The starting design is a 120-residue nanobody modelled against a largely helical site on a DUF4157 domain-containing protein from Myxococcota.

Target: MKAIDTREARLRLDTYIEELARRPHPVRIVRKGGCWHQRCAAAGLKLVTFGGQRTYLTHYVTTLGRTIYVPDDFDTWSPTRAWQILRHELVHVAQFERYGWGLMILLYGVLPLPLGLSWFRARFEMEAYAETLRAVAESEGMDVARSIELREEIVRRFTGPDYAWMWPFPGMVRRWIAEALARIEREGVAVKAEPSA

Starting design: QLQLQESGPGLVKPSETLSLTCTVSGGSVSDGTDEWSWIRQPPGKGLEWIGHIVSGRSPDYNPSLKNRVTISVDTSKNQFSLKLSSVTAADTAVYYCARQRIEYRTSLSRGQGTLVTVSS

Computed backbone of the complex, before any changes:
Amino acid sequence: MKAIDTREARLRLDTYIEELARRPHPVRIVRKGGCWHQRCAAAGLKLVTFGGQRTYLTHYVTTLGRTIYVPDDFDTWSPTRAWQILRHELVHVAQFERYGWGLMILLYGVLPLPLGLSWFRARFEMEAYAETLRAVAESEGMDVARSIELREEIVRRFTGPDYAWMWPFPGMVRRWIAEALARIEREGVAVKAEPSA
Amino acid sequence: QLQLQESGPGLVKPSETLSLTCTVSGGSVSDGTDEWSWIRQPPGKGLEWIGHIVSGRSPDYNPSLKNRVTISVDTSKNQFSLKLSSVTAADTAVYYCARQRIEYRTSLSRGQGTLVTVSS
């Protein structure tokens, strides 16, 4: 595969950011370190966990309503990864638009359980990871999108500590990923390929 | 458990080539889903992305540095490296190596950084 030159990848990202800003209800991208309520959330998490949760401002991308909050080092991310992340987070924006803030918070954060075994949270995240898989297929090819390495990284997100063991059933998550990939293949995603492919 | 460690000379003379190596443990540079990056922070300034490489693919570079930078992978040593030619005092910075996965909700995993000073 011929590598996408950094200017092409940067243009794709910048174009996508402009599209987000031009929506009828614009989507904002905000750096977490400059946002007081994000600093309050980080301080609260740090306090409640006795210093255990210290990475909220520095590591996590979060979406509330139509605002995507990014870590302060977001500008050092490769354009391809940044674009893939924004594709994922726009799904959460759509979920907020579909359900409203109250129901989204209830379904995502509480039902049926507020930690682990969070069915609605798991389904919302799988919807967003399906978009991640599609973005990867578009930017890096279907071989990367269906790679075992990527599959197992996604499974780890559902079954491990990063999302509080939201759905610790790896077989089920693998089936969801397989369903998403099958849908992507049926719909005919345009995939960048080497000239000799 | 991923660990990234930068190594190389801390002092480089002007017009020479800055050469750094990142040793990876707890992961593999051969993983085709990972981007292995070099980032720097000049004193009192923000972080600047230098470039990255995915194993088996051509590297991508920051356009402002493109003419002077080379990033490469050594899979036998599980390392990747940076060479920045024709350095000046403006290249004095803390240099970090980093890994970015398709894991999208977290920022880069990066090393502790190493200060490189360009001075006569």

All structures and mutation effects come from computation, not experiment. Numbering is sequential along each chain and follows no antibody scheme.

The binder's CDR3 makes most of the contacts, spanning from the target loops bearing His59 and Trp77 to the helix bearing Glu153 and Arg157. Binder Glu35 in CDR1 and Arg57 in CDR2 form salt bridges with target Arg81 and Glu140, respectively, and the framework rests on target Thr76. Each design is made from, and compared with, the best one so far, called the parent.

The D60W mutation replaces binder Asp60, a CDR2 residue that only grazes target Ile4, Asp5 and Thr6. The variant's predicted grip on the target loosens sharply, and the parent is kept. The variant cannot be placed reliably, so its contacts are unknown; the bulky indole may not fit here.

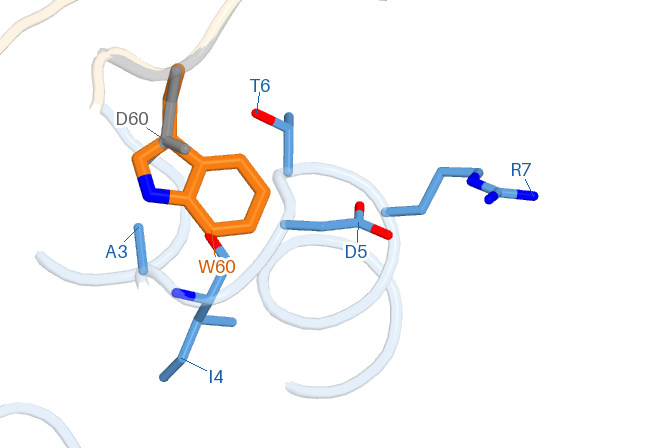
D60W is overlaid on the parent's pose near target Ile4, Asp5 and Thr6, with the old side chain gray, the new one orange and target residues blue. Throughout, dashed lines are the polar contacts of just the one model drawn; some don't hold up in repeat predictions, and the text doesn't count them.

Y104D alters binder Tyr104 in CDR3, which lies against target Ile85, His88 and Tyr129 and hydrogen-bonds to Tyr163. Following Y104D, the modelled complex is more stable, and this design becomes the parent. Asp104 gives up those contacts for a salt bridge with target Arg157, suggesting that a compact charge partner suits the position better than an aromatic ring.

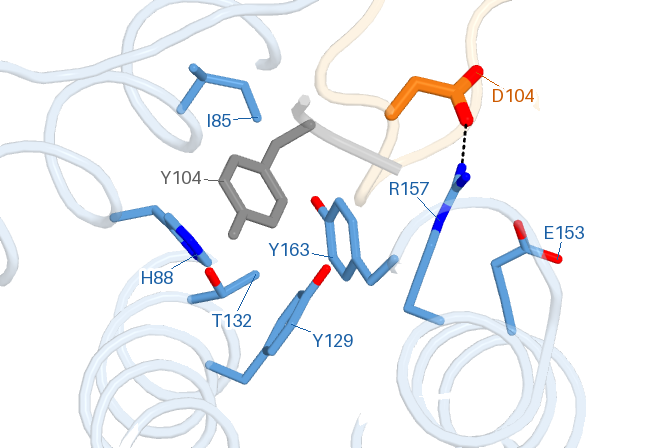
Y104D is shown with target Ile85, His88, Tyr129, Arg157 and Tyr163.

E103I replaces binder Glu103, which pairs with target Arg157 but also lies against the like-charged Glu153. Predicted affinity turns out higher, and the mutation is carried forward. Ile103 nestles among target Tyr129, Glu153, Ile154 and Arg157. Nonpolar packing and reduced repulsion probably outweigh the lost salt bridge, particularly with binder Asp104 already available to Arg157.

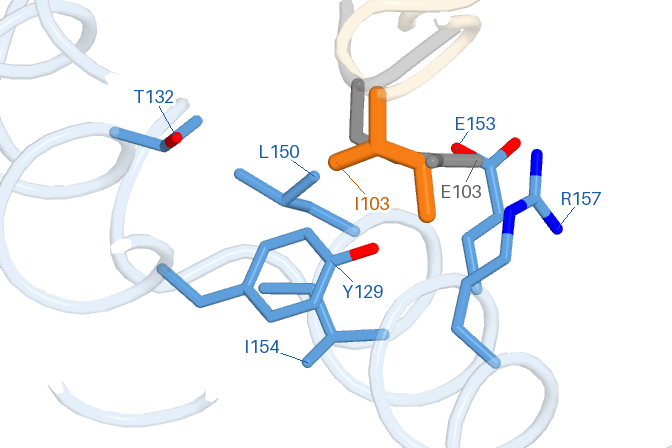
E103I is shown with target Tyr129, Glu153, Ile154 and Arg157.

R105K changes binder Arg105 in CDR3, which forms salt bridges with target Glu89 and Glu125, contacts Ile85 and His88, and hydrogen-bonds to Tyr163 and, backbone to backbone, Val61. The computed affinity roughly equals that of the parent, which is retained. Lys105 loses the His88 and Tyr163 contacts but keeps the others, so it appears to suit this acidic site similarly.

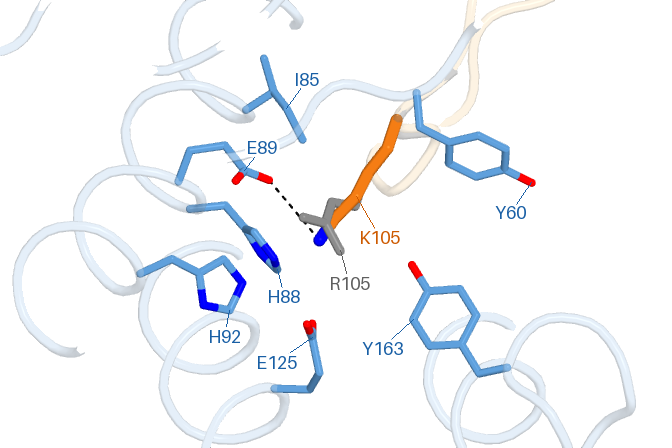
R105K is shown with target Ile85, His88, Glu89 and Glu125.

T106G removes the side chain of binder Thr106, a CDR3 residue resting on target His59 and Tyr60. The predicted grip neither tightens nor loosens appreciably, and the parent stays. Gly106 only skims the target, while binder Ile103 gains a backbone hydrogen bond to target Arg157. The threonine's packing seems either minor or easily offset.

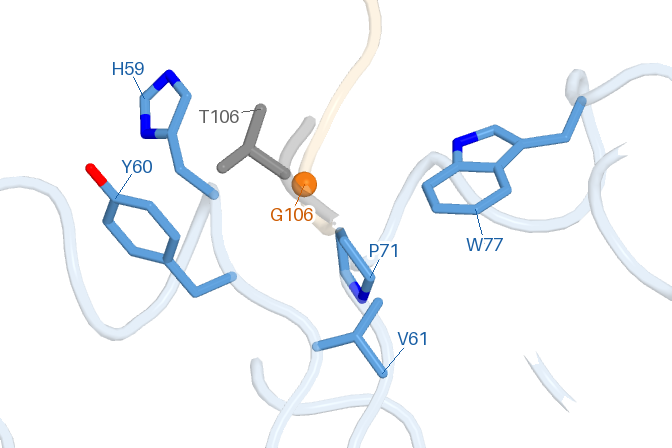
T106G is shown with target His59, Tyr60, Val61, Pro71 and Trp77.

S107P replaces binder Ser107 in CDR3, whose backbone hydrogen-bonds to that of target His59. The complex is predicted to be far less stable, and the mutation is dropped. Pro107 loses the bond and scarcely reaches His59. Proline has no amide hydrogen and restricts the backbone, either of which could disrupt this pairing.

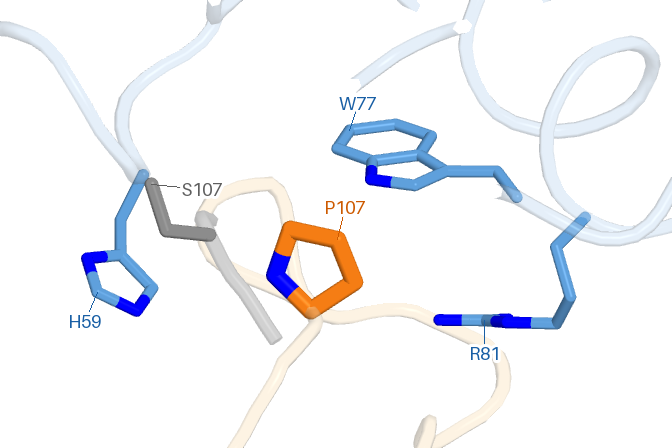
S107P is shown near target His59, Trp77 and Arg81, with the parent overlaid on the variant's pose.

In CDR1, T33L changes binder Thr33, which makes a backbone hydrogen bond to target Arg81. Computed affinity turns out higher, making this design the parent. Leu33 exchanges that bond for packing against target Glu149, and binder Thr106 gains a hydrogen bond to the backbone of target His59. The longer nonpolar side chain plausibly covers the helix surface better, though the adjustment in CDR3 may contribute.

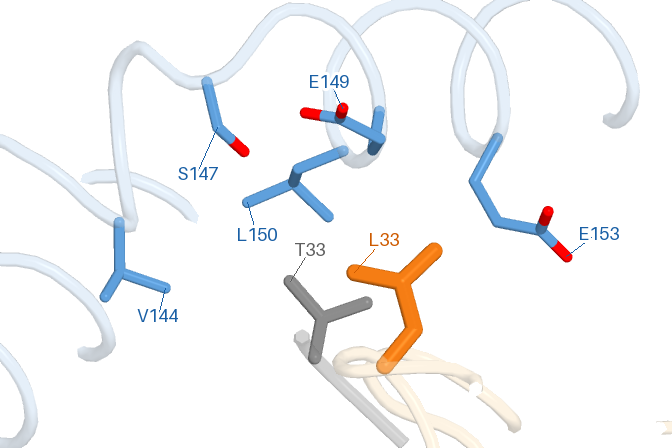
T33L is shown with target Val144, Glu149, Leu150 and Glu153.

R105L substitutes leucine for binder Arg105, which in this parent bridges to target Glu89 and Glu125 and hydrogen-bonds to His88 and Tyr163. The predicted affinity conferred by R105L trails that of the parent, so arginine stays. Leu105 keeps the backbone bond to target Val61 and packing on Ile85 and His88, but its side chain makes no polar contacts. A purely nonpolar group probably leaves the nearby carboxylates poorly accommodated.

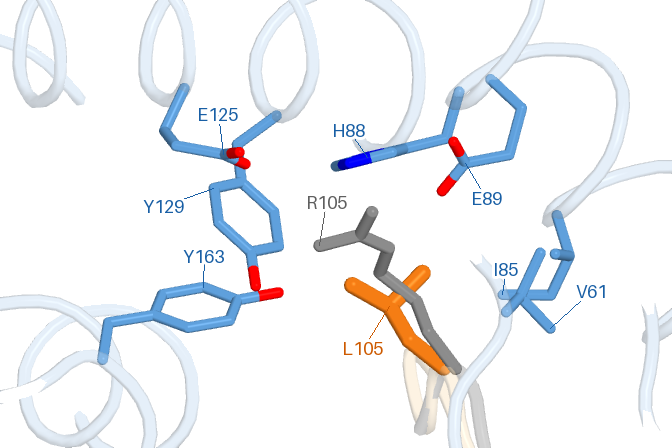
R105L is shown with target Val61, Ile85, His88, Glu89 and Glu125.

Y61H alters binder Tyr61 in CDR2, now in only marginal contact with target Thr6. The modelled grip is essentially unchanged, and the parent is kept. His61 is just as peripheral, which likely explains the indifference.

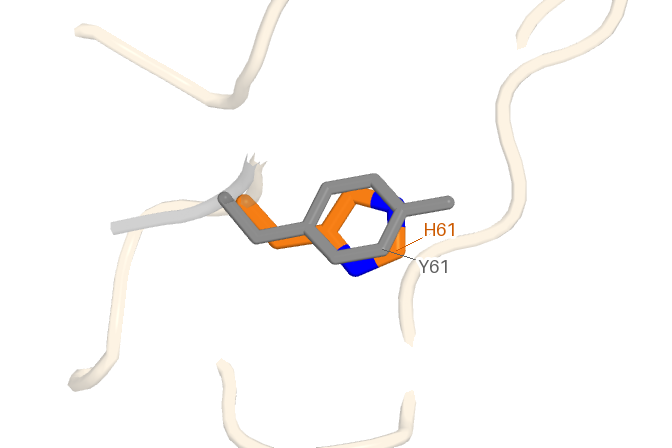
Y61H is shown with no target residue close enough to draw.

H52S shortens binder His52, a CDR2 residue that just brushes target Ser78. Following H52S, the computed complex is more stable, and the mutation is adopted. Ser52 also hardly meets Ser78, so its own contacts do not explain the gain. Binder framework residue Trp49, however, leaves target Thr6 and settles against Ser78 and Pro79, perhaps using room freed by the smaller side chain.

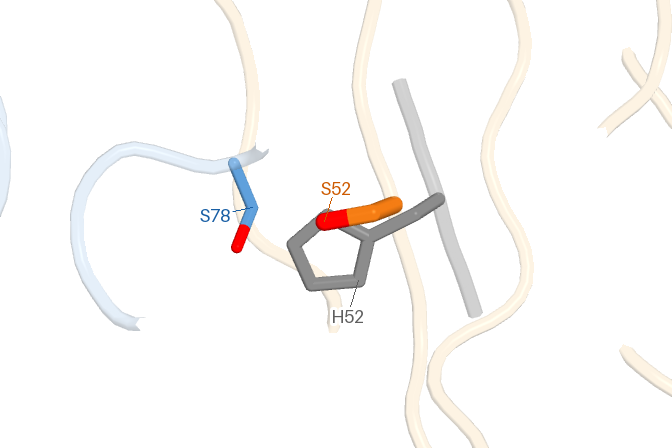
H52S is shown with target Ser78.

Q100R replaces binder Gln100 in CDR3, which lies against target Trp77 and Arg81. The expected affinity about matches the parent's, and glutamine is retained. Arg100 contacts the same residues without forming a salt bridge, so the added charge seems to bring little.

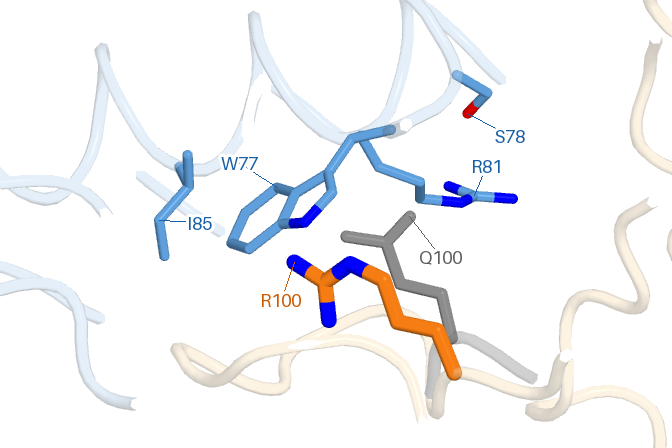
Q100R is shown with target Trp77, Ser78, Arg81 and Ile85.

T106G is applied to the current parent, in which binder Thr106 still rests on target His59 and Tyr60. The predicted grip is neither tighter nor looser, and the parent stands. Gly106 makes only glancing contact, and binder Asp104 loses both its salt bridge to target Arg157 and its proximity to the like-charged Glu153, changes that may cancel.

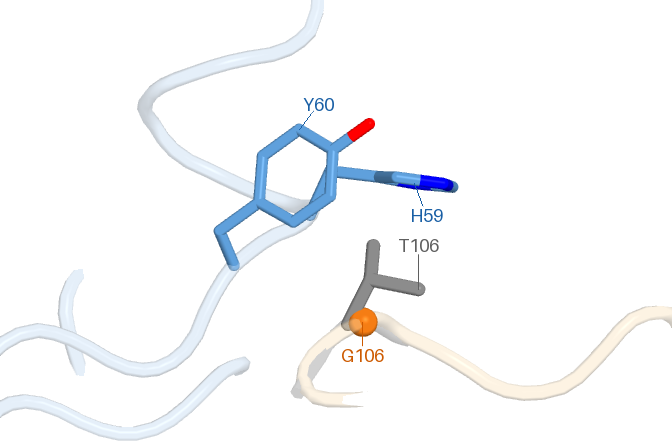
T106G is shown with target His59 and Tyr60.

R105N puts a neutral amide in place of binder Arg105, which contacts target Val61 and His88 and pairs with Glu89 and Glu125. The modelled complex is about equally stable, and the mutation is not adopted. Asn105 keeps the Val61 backbone bond and lies against Val61 and Ile85, with no salt bridges. Taken with the lysine and leucine variants, made on earlier parents, this suggests that polarity matters more here than positive charge.

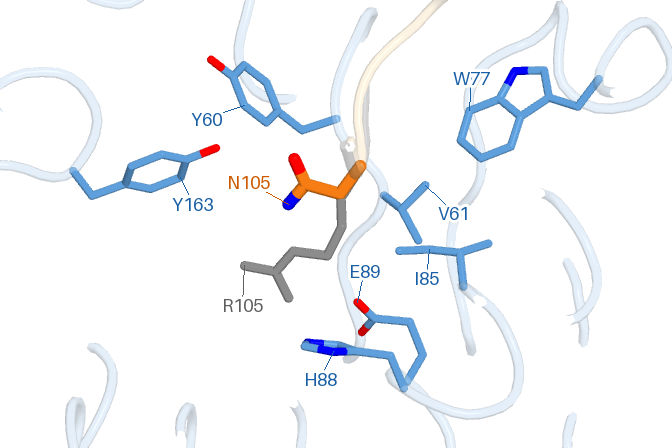
R105N is shown with target Val61, Ile85, His88 and Glu89.

L108I changes binder Leu108 in CDR3, which leans on target Trp77 and makes a backbone hydrogen bond to Asp73. The predicted affinity is level with that of the parent, which is kept. Ile108 preserves these interactions, so the position of the side-chain branch appears unimportant.

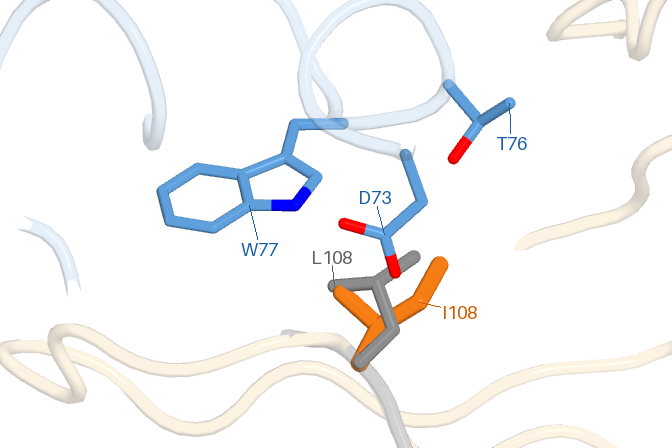
L108I is shown with target Asp73, Thr76 and Trp77.

T106A trims binder Thr106, which sits against target His59 and Tyr60, to a methyl side chain. The computed grip holds about steady, and threonine stays. Ala106 retains only the Tyr60 contact. As with glycine, the result implies that this side chain contributes little.

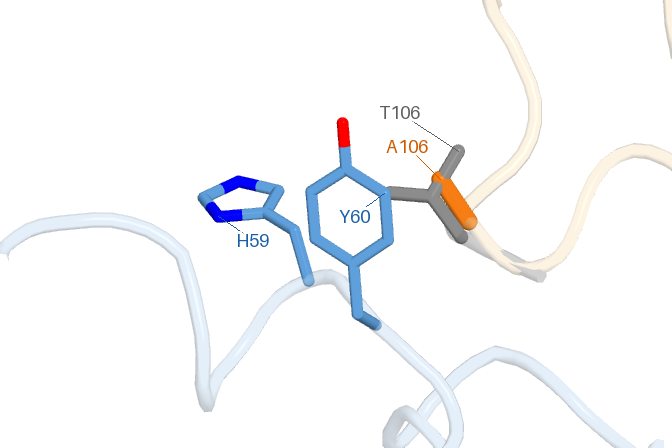
T106A is shown with target His59 and Tyr60.

The best design overall carries T33L, H52S, E103I and Y104D. It is predicted to bind far better than the starting design, and its interface is modelled with confidence.

Final design: QLQLQESGPGLVKPSETLSLTCTVSGGSVSDGLDEWSWIRQPPGKGLEWIGSIVSGRSPDYNPSLKNRVTISVDTSKNQFSLKLSSVTAADTAVYYCARQRIIDRTSLSRGQGTLVTVSS

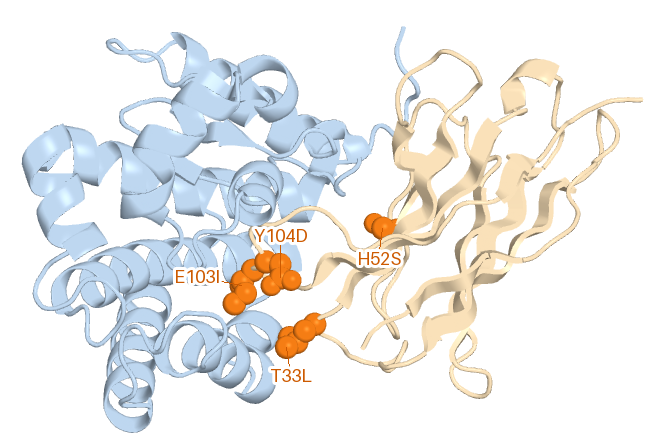
The final complex is shown with the target pale blue, the binder pale orange and the side chains that differ from the start as orange spheres.

Against this target, the predictions favor a binder whose CDR3 backbone pairs with target Val61 and His59 through positions 105 and 107. Position 105, near target Glu89 and Glu125, does best with a polar side chain, whether arginine, lysine or asparagine. Along the target helix from Glu149 to Arg157, the preferred binder residues are aliphatic at 33 and 103, with aspartate at 104 facing Arg157. A small serine is favored at binder position 52, possibly because it helps the neighbouring Trp49 pack. Binder Glu35, Arg57 and Arg101 supply salt bridges and Ile102 supplies nonpolar packing, although no mutation tests their importance. Binder positions 61, 100, 106 and 108 tolerate the substitutions tried without benefiting. The predictions disfavor leucine at 105 and, most strongly, tryptophan at 60 and proline at 107.